# An antibody Fv against a MoaD/ThiS family protein

The target is a protein from the archaeon *Ignisphaera aggregans* that belongs to the MoaD/ThiS family of small, ubiquitin-like sulfur carriers. The site spans an exposed β-strand, a neighbouring helix and the loops around them, and extends toward the amino terminus.

Target sequence: MNCIAKIKFLGRFKADVGFSSIDISIQGRTPIKSLLKELRQSYKTLSEVIDEDGTPRYDIMILINGVDINVVENLDELYIEDSDEILLVPITHGGSI

Starting Fv, heavy and light variable domains: VH: EVQLQQSGGELAKPGASVKMSCKSSGYTFAFQATHWAKQAAGAGLEWIGYIIPLSGSTAYNAAFKGKATLAADKSSSTAYMAAAALTSEDSAVYYCARGLTSELSYWGQGTTLTVSS VL: DVLMTQAPLTLPVSLGDQASISCRSSQALLNSNGNNLLEWYLQKPGQSPALLIYKASNRASGVPDRFSGSGSGTDFTLKISRVEAEDLGVYYCFQNFYNPRTFGGGTKLEIK

Folding the sequences together gives this model.
């Protein structure tokens, strides 16, 4: 089976990345931190909101199938799978650049 | 601009091994499978397998299990194919390919392997 | 393995002719999203393959309107409405749904 997950970008992330979404190839399960590390490495706008170990900072919201990943106790045990939709949303904190 | 640059041609003796590379630029290497295909002289395309660099997941054509090994190095955006126990039947052009989604929009220029008798 | 059968193996044409190439799969290629994961590639002499059609009927970027793909399930067709010299080469269908992925045997489009 050909398995695909979709990453969607909102707000300034969409503008800076240059796409509203990208597809990623999935076979089985992929740790969310592996994806976030790679996104950080690939896009400067995301390197400002994701730490080197793949941990998101407070100024980004990440949803997997509509569920904020911050509700999960251990991010290291969170995976993405076939047909998952990952949404990246900037959080604006007034007066920030 | 997406580009796949393959390593140079190889001349090998029977029984040897070879490792060829496919360097990607202009896109996020880790997110899409890199596929490999073989084309012997005068023959059609034969799918070897793929690797998904983000997860390390692979799939192989059964005809190439034990013959070909696929690997990826995310830090250099390079996929590799190694072939072992070479015979004259391994003489071919080997292509890598990928896209921004699942279809193979971008192909390398091919690496020619010649296995002498 | 999914067997991909192309016909004809060789298609001699005059420039300006319509050409039609058939591809049949031993398994249906329609996925749960309603897409047929069938692709067409052209390999011009001395070149790498290049994508023409994906999802059975969508033209890849830069591919002229004279190329069209059709079909569903197990029967697929590539048509060229008016063959030009740059269209000569070998056409491959490819199923991108099942592992192992499989190519058709190729159809050589040539001047008669």
């Amino acid at each position: 089976m050909n398995c695909i997950a979709k990453i969607k970008f909102l707000g300034r992330f969409k503008a800076d990345v240059g796409f509203s979404s990208i597809d990623i190839s999935i076979q089985g399960r992929t740790p969310i931190k592996s994806l976030l590390k790679e996104l950080r490495q690939s896009y400067k706008t995301l390197s400002e909101v994701i730490d080197e170990d793949g941990t998101p900072r407070y100024d980004i919201m990440i949803l997997i199938n509509g569920v904020d990943i911050n509700v999960v106790e251990n991010l290291d045990e969170l995976y993405i799978e076939d047909s998952d939709e990952i949404l990246l949303v900037p959080i604006t904190h007034g007066g920030s650049i | 601009e997406v580009q796949l640059q393959q390593s140079g041609g190889e001349l090998a003796k029977p029984g040897a091994s070879v490792k060829m590379s496919c360097k990607s630029s202009g896109y996020t290497f880790a997110f899409q499978a890199t596929h490999w295909a073989k084309q012997a002289a005068g023959a059609g395309l034969e799918w070897i397998g793929y690797i998904i660099p983000l997860s390390g997941s692979t799939a192989y054509n059964a005809a190439f299990k034990g013959k070909a090994t696929l690997a990826a190095d995310k830090s250099s955006s390079t996929a590799y194919m190694a072939a072992a126990a070479l015979t004259s039947e391994d003489s071919a052009v080997y292509y890598c390919a990928r896209g921004l989604t699942s279809e193979l929009s971008y192909w390398g220029q091919g690496t020619t392997l010649t296995v002498s008798s | 393995d999914v067997l991909m059968t192309q016909a004809p193996l060789t298609l001699p044409v005059s420039l300006g002719d319509q050409a039609s190439i058939s591809c049949r799969s031993s398994q249906a290629l329609l996925n749960s999203n309603g897409n047929n994961l069938l692709e067409w590639y052209l390999q011009k002499p001395g070149q790498s393959p290049a994508l023409l059609i994906y999802k059975a009927s969508n033209r890849a970027s830069g591919v002229p309107d004279r190329f069209s793909g059709s079909g569903s399930g197990t029967d697929f067709t590539l048509k060229i409405s008016r063959v030009e010299a740059e269209d000569l080469g070998v056409y491959y269908c490819f199923q991108n749904f099942y592992n192992p992925r499989t190519f058709g045997g190729g159809t050589k489009l040539e001047i008669k």

Residues are numbered sequentially along each chain, not by an antibody convention. All structures and binding effects described here are computed, and none has been measured.

In the starting complex, heavy-chain CDR-H1 lies across the target's strand (Ile22 to Ser25) and helix (including Leu35, Glu38, Leu39 and Ser42). CDR-H2 meets the target around Gln27 and Thr30, CDR-H3 touches target Asp23, and light-chain CDR-L3 reaches target Met1. Each mutant is compared with the template, the best design up to that point, which is initially the starting Fv.

## CDR-H3 near the target's first strand

The first substitution, heavy-chain Ser102→Thr, adds a methyl group to a residue with no steady target contact. The mutant is predicted to bind about as well as the template, which stays in place. Thr102 packs against target Ile4, and heavy-chain Ile52 picks up target Ile26, but these additions seem too peripheral to matter.

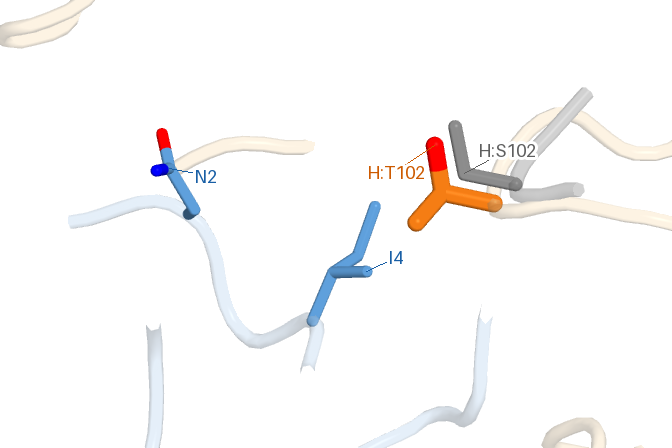
Heavy-chain Ser102→Thr near target Asn2 and Ile4, with the old side chain in gray, the new one in orange and target residues in blue. Dashes in these pictures mark polar contacts in a single prediction; the description keeps to bonds found in a majority of the models.

## CDR-H1 along the helix

Heavy-chain Tyr27→Arg replaces an aromatic residue that also makes no consistent contact with the target. This mutant is predicted to bind better and becomes the template. Arg27 hydrogen-bonds to the backbone of target Ser42 and packs on target Tyr43, while heavy-chain Ile52 again meets target Ile26. The likely benefit is that a flexible side chain lets this part of the loop engage the end of the helix, which the tyrosine does not.

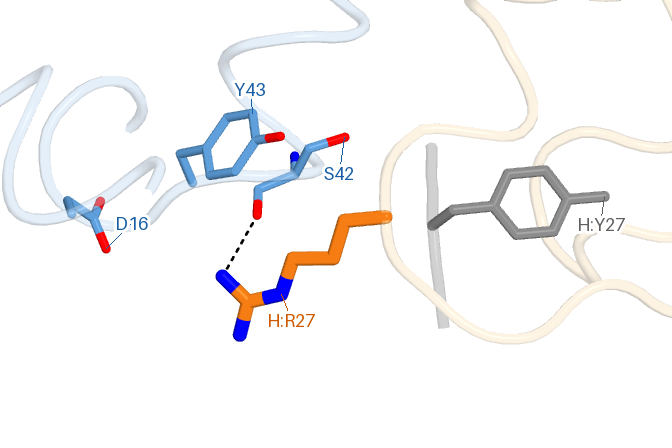
Heavy-chain Tyr27→Arg with target Asp16, Ser42 and Tyr43.

Heavy-chain Ala30→Pro alters a residue that rests on target Glu38. It outperforms the template in silico, and Pro30 is carried forward alongside Arg27. The proline keeps the contact with Glu38. Elsewhere, heavy-chain Arg27 forms a salt bridge with target Asp16, and the heavy-chain framework residue Lys74 comes to lie against Glu38. Because proline restricts backbone rotation, it may hold CDR-H1 in a shape that suits the site, helping residues other than itself.

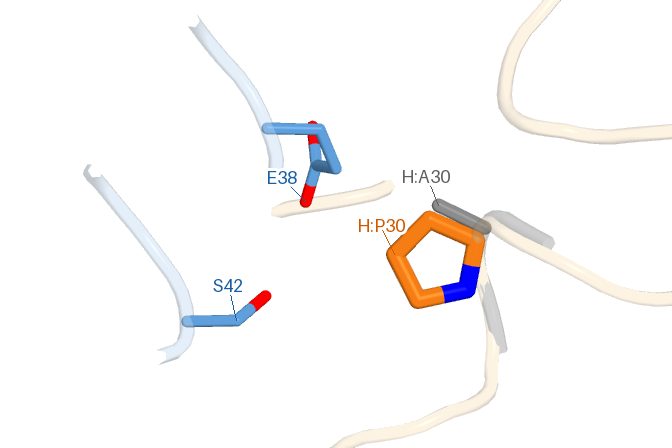
Heavy-chain Ala30→Pro with target Glu38 and Ser42.

Heavy-chain Thr28→Val exchanges a hydroxyl for a methyl with little change in size. In the current template, the threonine only grazes target Phe19, Ile22 and Tyr43. The valine mutant is a poorer predicted binder and is set aside. Val28 packs on Ile22, and the backbone of heavy-chain Arg27 gains a hydrogen bond to Tyr43, so the contacts do not explain the decline. The hydroxyl may help with solvation or loop shape.

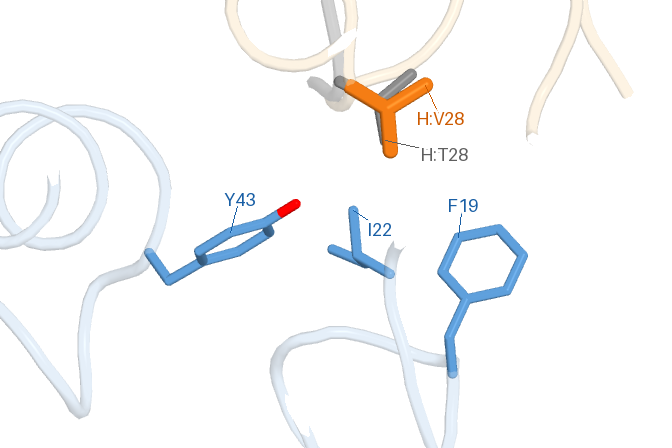
Heavy-chain Thr28→Val with target Phe19, Ile22 and Tyr43.

Heavy-chain Arg27→Leu removes a charged side chain that now packs on target Tyr43 and holds target Asp16 through a salt bridge and a hydrogen bond to its backbone. The substitution is predicted to be tolerated, with no clear gain or loss, and Arg27 stays. The Asp16 contacts disappear, but the Leu27 backbone hydrogen-bonds to Tyr43, and heavy-chain Thr28 settles onto target Phe19 and Ile22. Positive charge therefore appears dispensable here. What arginine and leucine share, and the original tyrosine lacks, is contact with Tyr43.

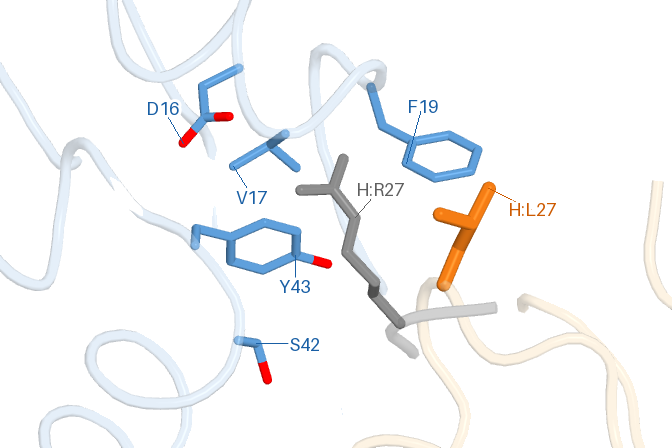
Heavy-chain Arg27→Leu with target Asp16, Val17, Phe19, Ser42 and Tyr43.

## CDR-L3 at the amino terminus

Light-chain Phe97→Val shrinks a side chain that, in the template, lightly brushes target Met1 and Asn2. Predicted binding is essentially unchanged, and the template is kept. Val97 makes only a glancing contact with Met1, which suggests that the ring contributes little.

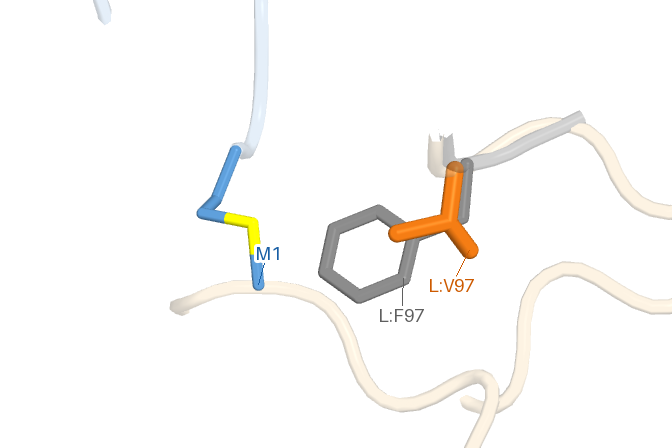
Light-chain Phe97→Val with target Met1.

Light-chain Phe97→Tyr keeps that same loosely engaged ring and adds a hydroxyl. This mutant performs on a par with the template in silico, so phenylalanine remains. Tyr97 does pack on target Met1, but chain ends are often mobile, and closer contact with one may be worth little.

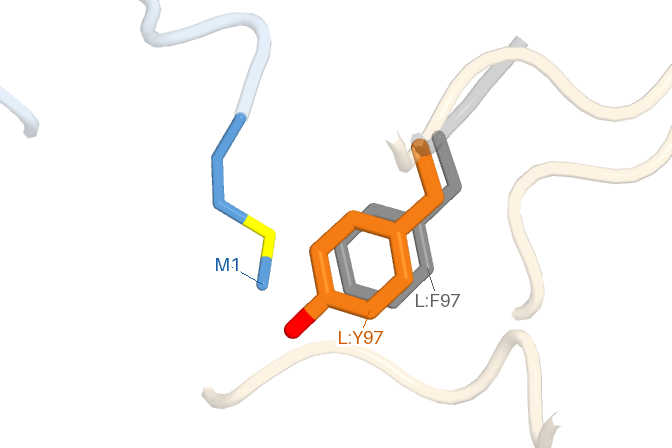
Light-chain Phe97→Tyr with target Met1.

## Between strand and helix

Heavy-chain Phe31→Gly deletes a side chain that packs among target Ile22 and Ile24 on the strand and Leu35, Glu38 and Leu39 on the helix. The Phe31 backbone also hydrogen-bonds to the backbone of target Ser25. The mutant is predicted to bind far more weakly and is dropped. No reliable pose emerges, so its contacts cannot be described. Glycine presumably leaves the largely hydrophobic pocket empty and may also loosen the backbone that pairs with the strand.

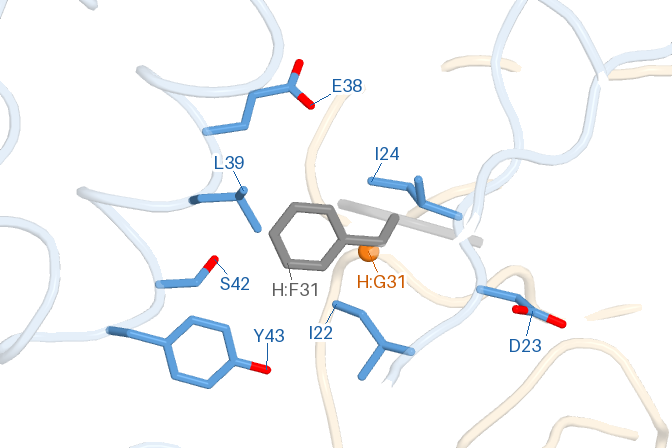
Heavy-chain Phe31→Gly with target Ile22, Asp23, Ile24, Glu38, Leu39, Ser42 and Tyr43.

## The light-chain rim

Light-chain Tyr98→Ile puts a branched aliphatic residue in place of a ring that just skims target Met1. The substitution is predicted to be neutral and is not adopted. Ile98 has no lasting contact with the target, and the slight touch it gives up apparently counts for little, as at the neighbouring position.

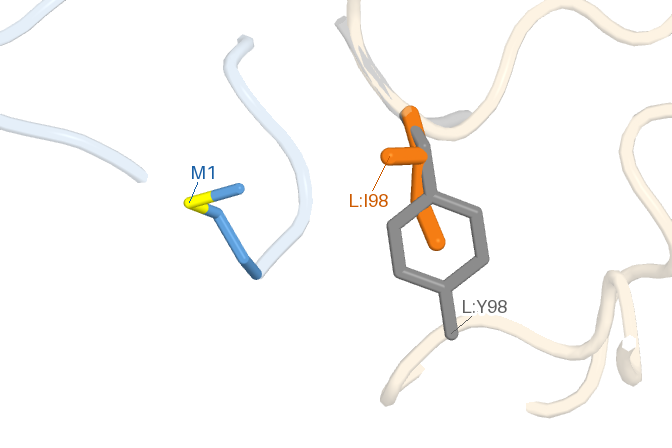
Light-chain Tyr98→Ile with target Met1.

## CDR-H1 against the strand

Heavy-chain Phe31→Arg introduces a long, charged side chain where the ring sits among the target's isoleucines and leucines, beside target Glu38. It is predicted to be severely damaging, and Phe31 is retained. This mutant, too, cannot be placed on the target with confidence. Burying a guanidinium group among hydrocarbons is costly, and the nearby glutamate apparently offers no rescue. Together with the glycine mutant, this suggests that the pocket needs both bulk and nonpolar character.

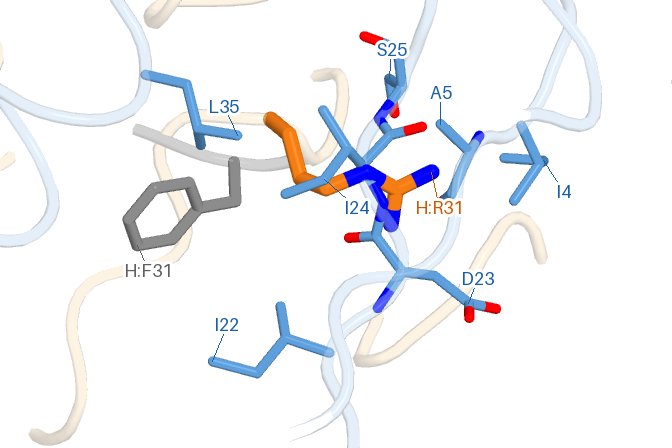
Heavy-chain Phe31→Arg, laid onto the template's pose, with target Ile4, Ala5, Ile22, Asp23, Ile24, Ser25 and Leu35.

Heavy-chain Ala33→Pro changes a residue whose backbone hydrogen-bonds to target Ser25. The mutant is predicted to bind much worse and goes no further. The pose shifts, Pro33 makes only faint contact with Ser25, and heavy-chain Ile52 loses target Ile26. Proline has no amide hydrogen to donate, and its ring may crowd the strand, either of which could break the hydrogen bond. The residue that suits position 30 thus seems ill suited to a position where the backbone itself does the binding.

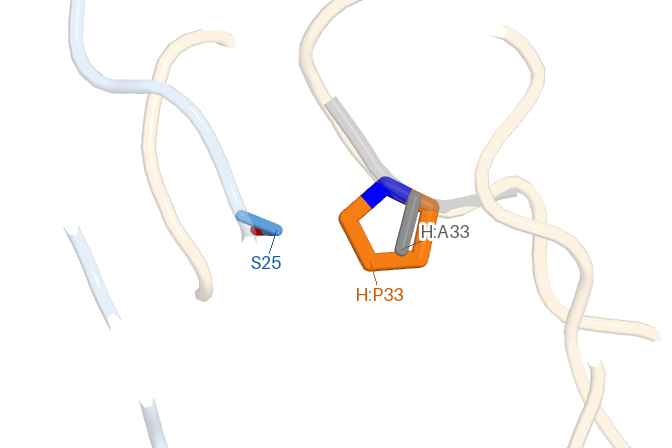
Heavy-chain Ala33→Pro with target Ser25.

## The tip of CDR-H2

Heavy-chain Ser55→Thr enlarges a residue in marginal contact with target Thr30. The mutant is neither a better nor a poorer predicted binder, and the template stands. Thr55 packs on Thr30, but heavy-chain Leu54 loses its own contact there, so one residue may simply take over from another. Heavy-chain Arg27, Phe31 and Ser102 gain contacts with target Tyr43, Ser42 and Ile4, respectively, without evident benefit.

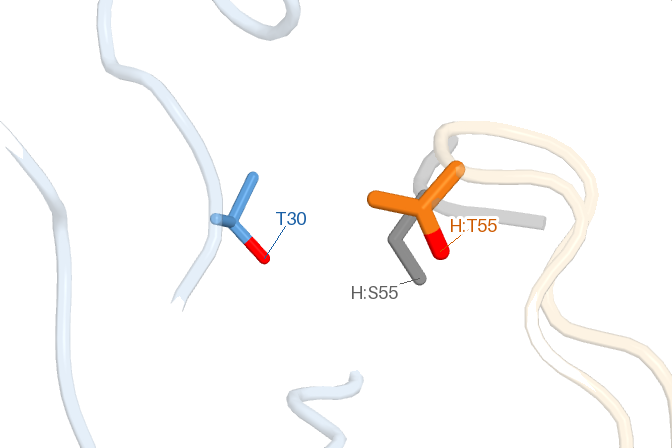
Heavy-chain Ser55→Thr with target Thr30.

## CDR-H3 beside the strand

Heavy-chain Thr101→Ser removes a methyl group from a residue that now only just reaches target Asp23. The mutant is predicted to bind more tightly and becomes the new template. Ser101 both packs against Asp23 and hydrogen-bonds to it, and the backbone of heavy-chain Arg27 gains a hydrogen bond to target Tyr43. Free of the β-branch, the hydroxyl can probably approach the aspartate at a better angle.

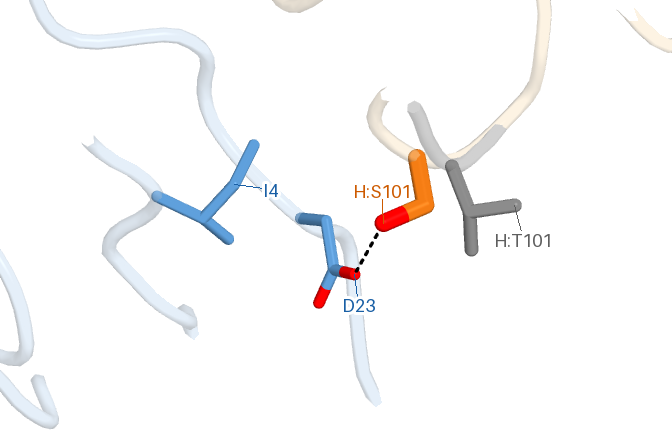
Heavy-chain Thr101→Ser with target Ile4 and Asp23.

## Flanking contacts in CDR-L3 and CDR-H2

Light-chain Asn96→Tyr places a large aromatic residue where a small amide lightly touches target Asn2. It underperforms the template in silico, so Asn96 is kept. Tyr96 finds no steady partner on the target, although heavy-chain Leu100 now packs on target Phe19. Losing so light a contact hardly explains the result, and the ring may instead disturb the neighbouring antibody loops.

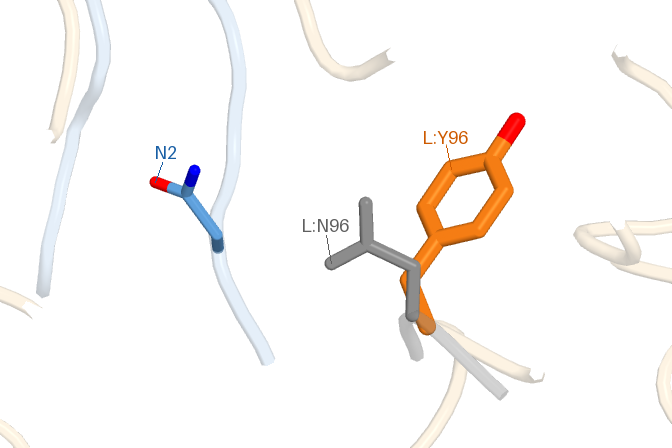
Light-chain Asn96→Tyr with target Asn2.

Heavy-chain Ile52→Phe enlarges a side chain that packs on target Ser25 and Ile26. The mutant is a far poorer predicted binder and is rejected. With no dependable model of the complex, the cause is uncertain. A rigid ring probably cannot fit where isoleucine lies close against the target, and it may push the adjoining hydrogen bonds out of reach.

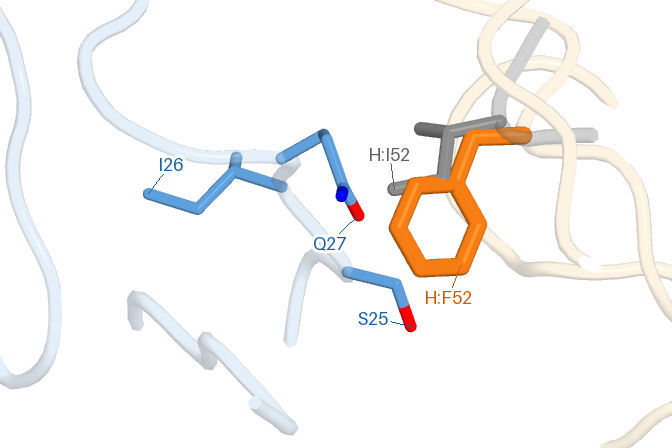
Heavy-chain Ile52→Phe with target Ser25, Ile26 and Gln27.

## The assembled interface

The best design carries heavy-chain Tyr27→Arg + Ala30→Pro + Thr101→Ser, with the light chain unchanged. It is predicted to bind far better than the starting Fv, and its interface is modelled with confidence.

Final Fv: VH: EVQLQQSGGELAKPGASVKMSCKSSGRTFPFQATHWAKQAAGAGLEWIGYIIPLSGSTAYNAAFKGKATLAADKSSSTAYMAAAALTSEDSAVYYCARGLSSELSYWGQGTTLTVSS VL: DVLMTQAPLTLPVSLGDQASISCRSSQALLNSNGNNLLEWYLQKPGQSPALLIYKASNRASGVPDRFSGSGSGTDFTLKISRVEAEDLGVYYCFQNFYNPRTFGGGTKLEIK

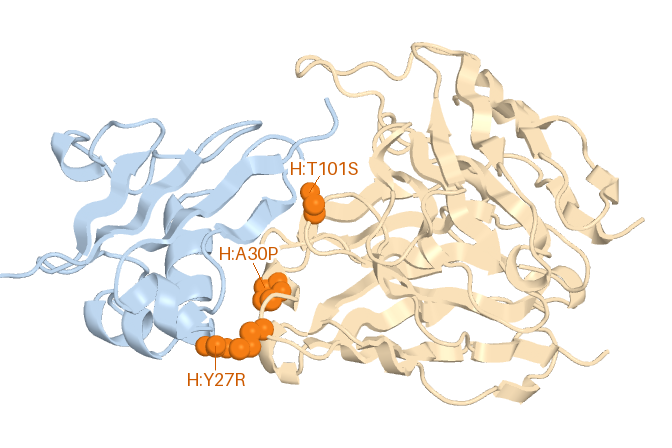
The whole final complex, with the target in pale blue, the binder in pale orange and side chains that differ from the start as orange spheres.

## What the target asks of a binder

The predictions favor an interface carried by the heavy chain. At its centre, a bulky nonpolar residue, Phe31, fills the pocket between the target's strand and helix. Heavy-chain positions 31 and 33 offer backbone hydrogen bonds to target Ser25, and compact, aliphatic Ile52 fits alongside. Heavy-chain Gln32, Tyr50 and Thr58 add hydrogen bonds to target Asp23 and Gln27, and Leu54 packs on the helix, although none of these is tested by substitution.

Around this core, the favored heavy-chain residues are proline at 30, threonine at 28, a small unbranched hydroxyl at 101 to meet target Asp23, and a residue at 27 that engages target Tyr43, with arginine and leucine serving about equally.

The predictions argue most strongly against emptying or charging the Phe31 pocket, placing proline at heavy-chain 33 and putting an aromatic ring at heavy-chain 52. Valine at heavy-chain 28 and tyrosine at light-chain 96 are also disfavored. Heavy-chain 55 and 102 and light-chain 97 and 98 tolerate the substitutions tried, but extra packing at these edges brings no predicted gain.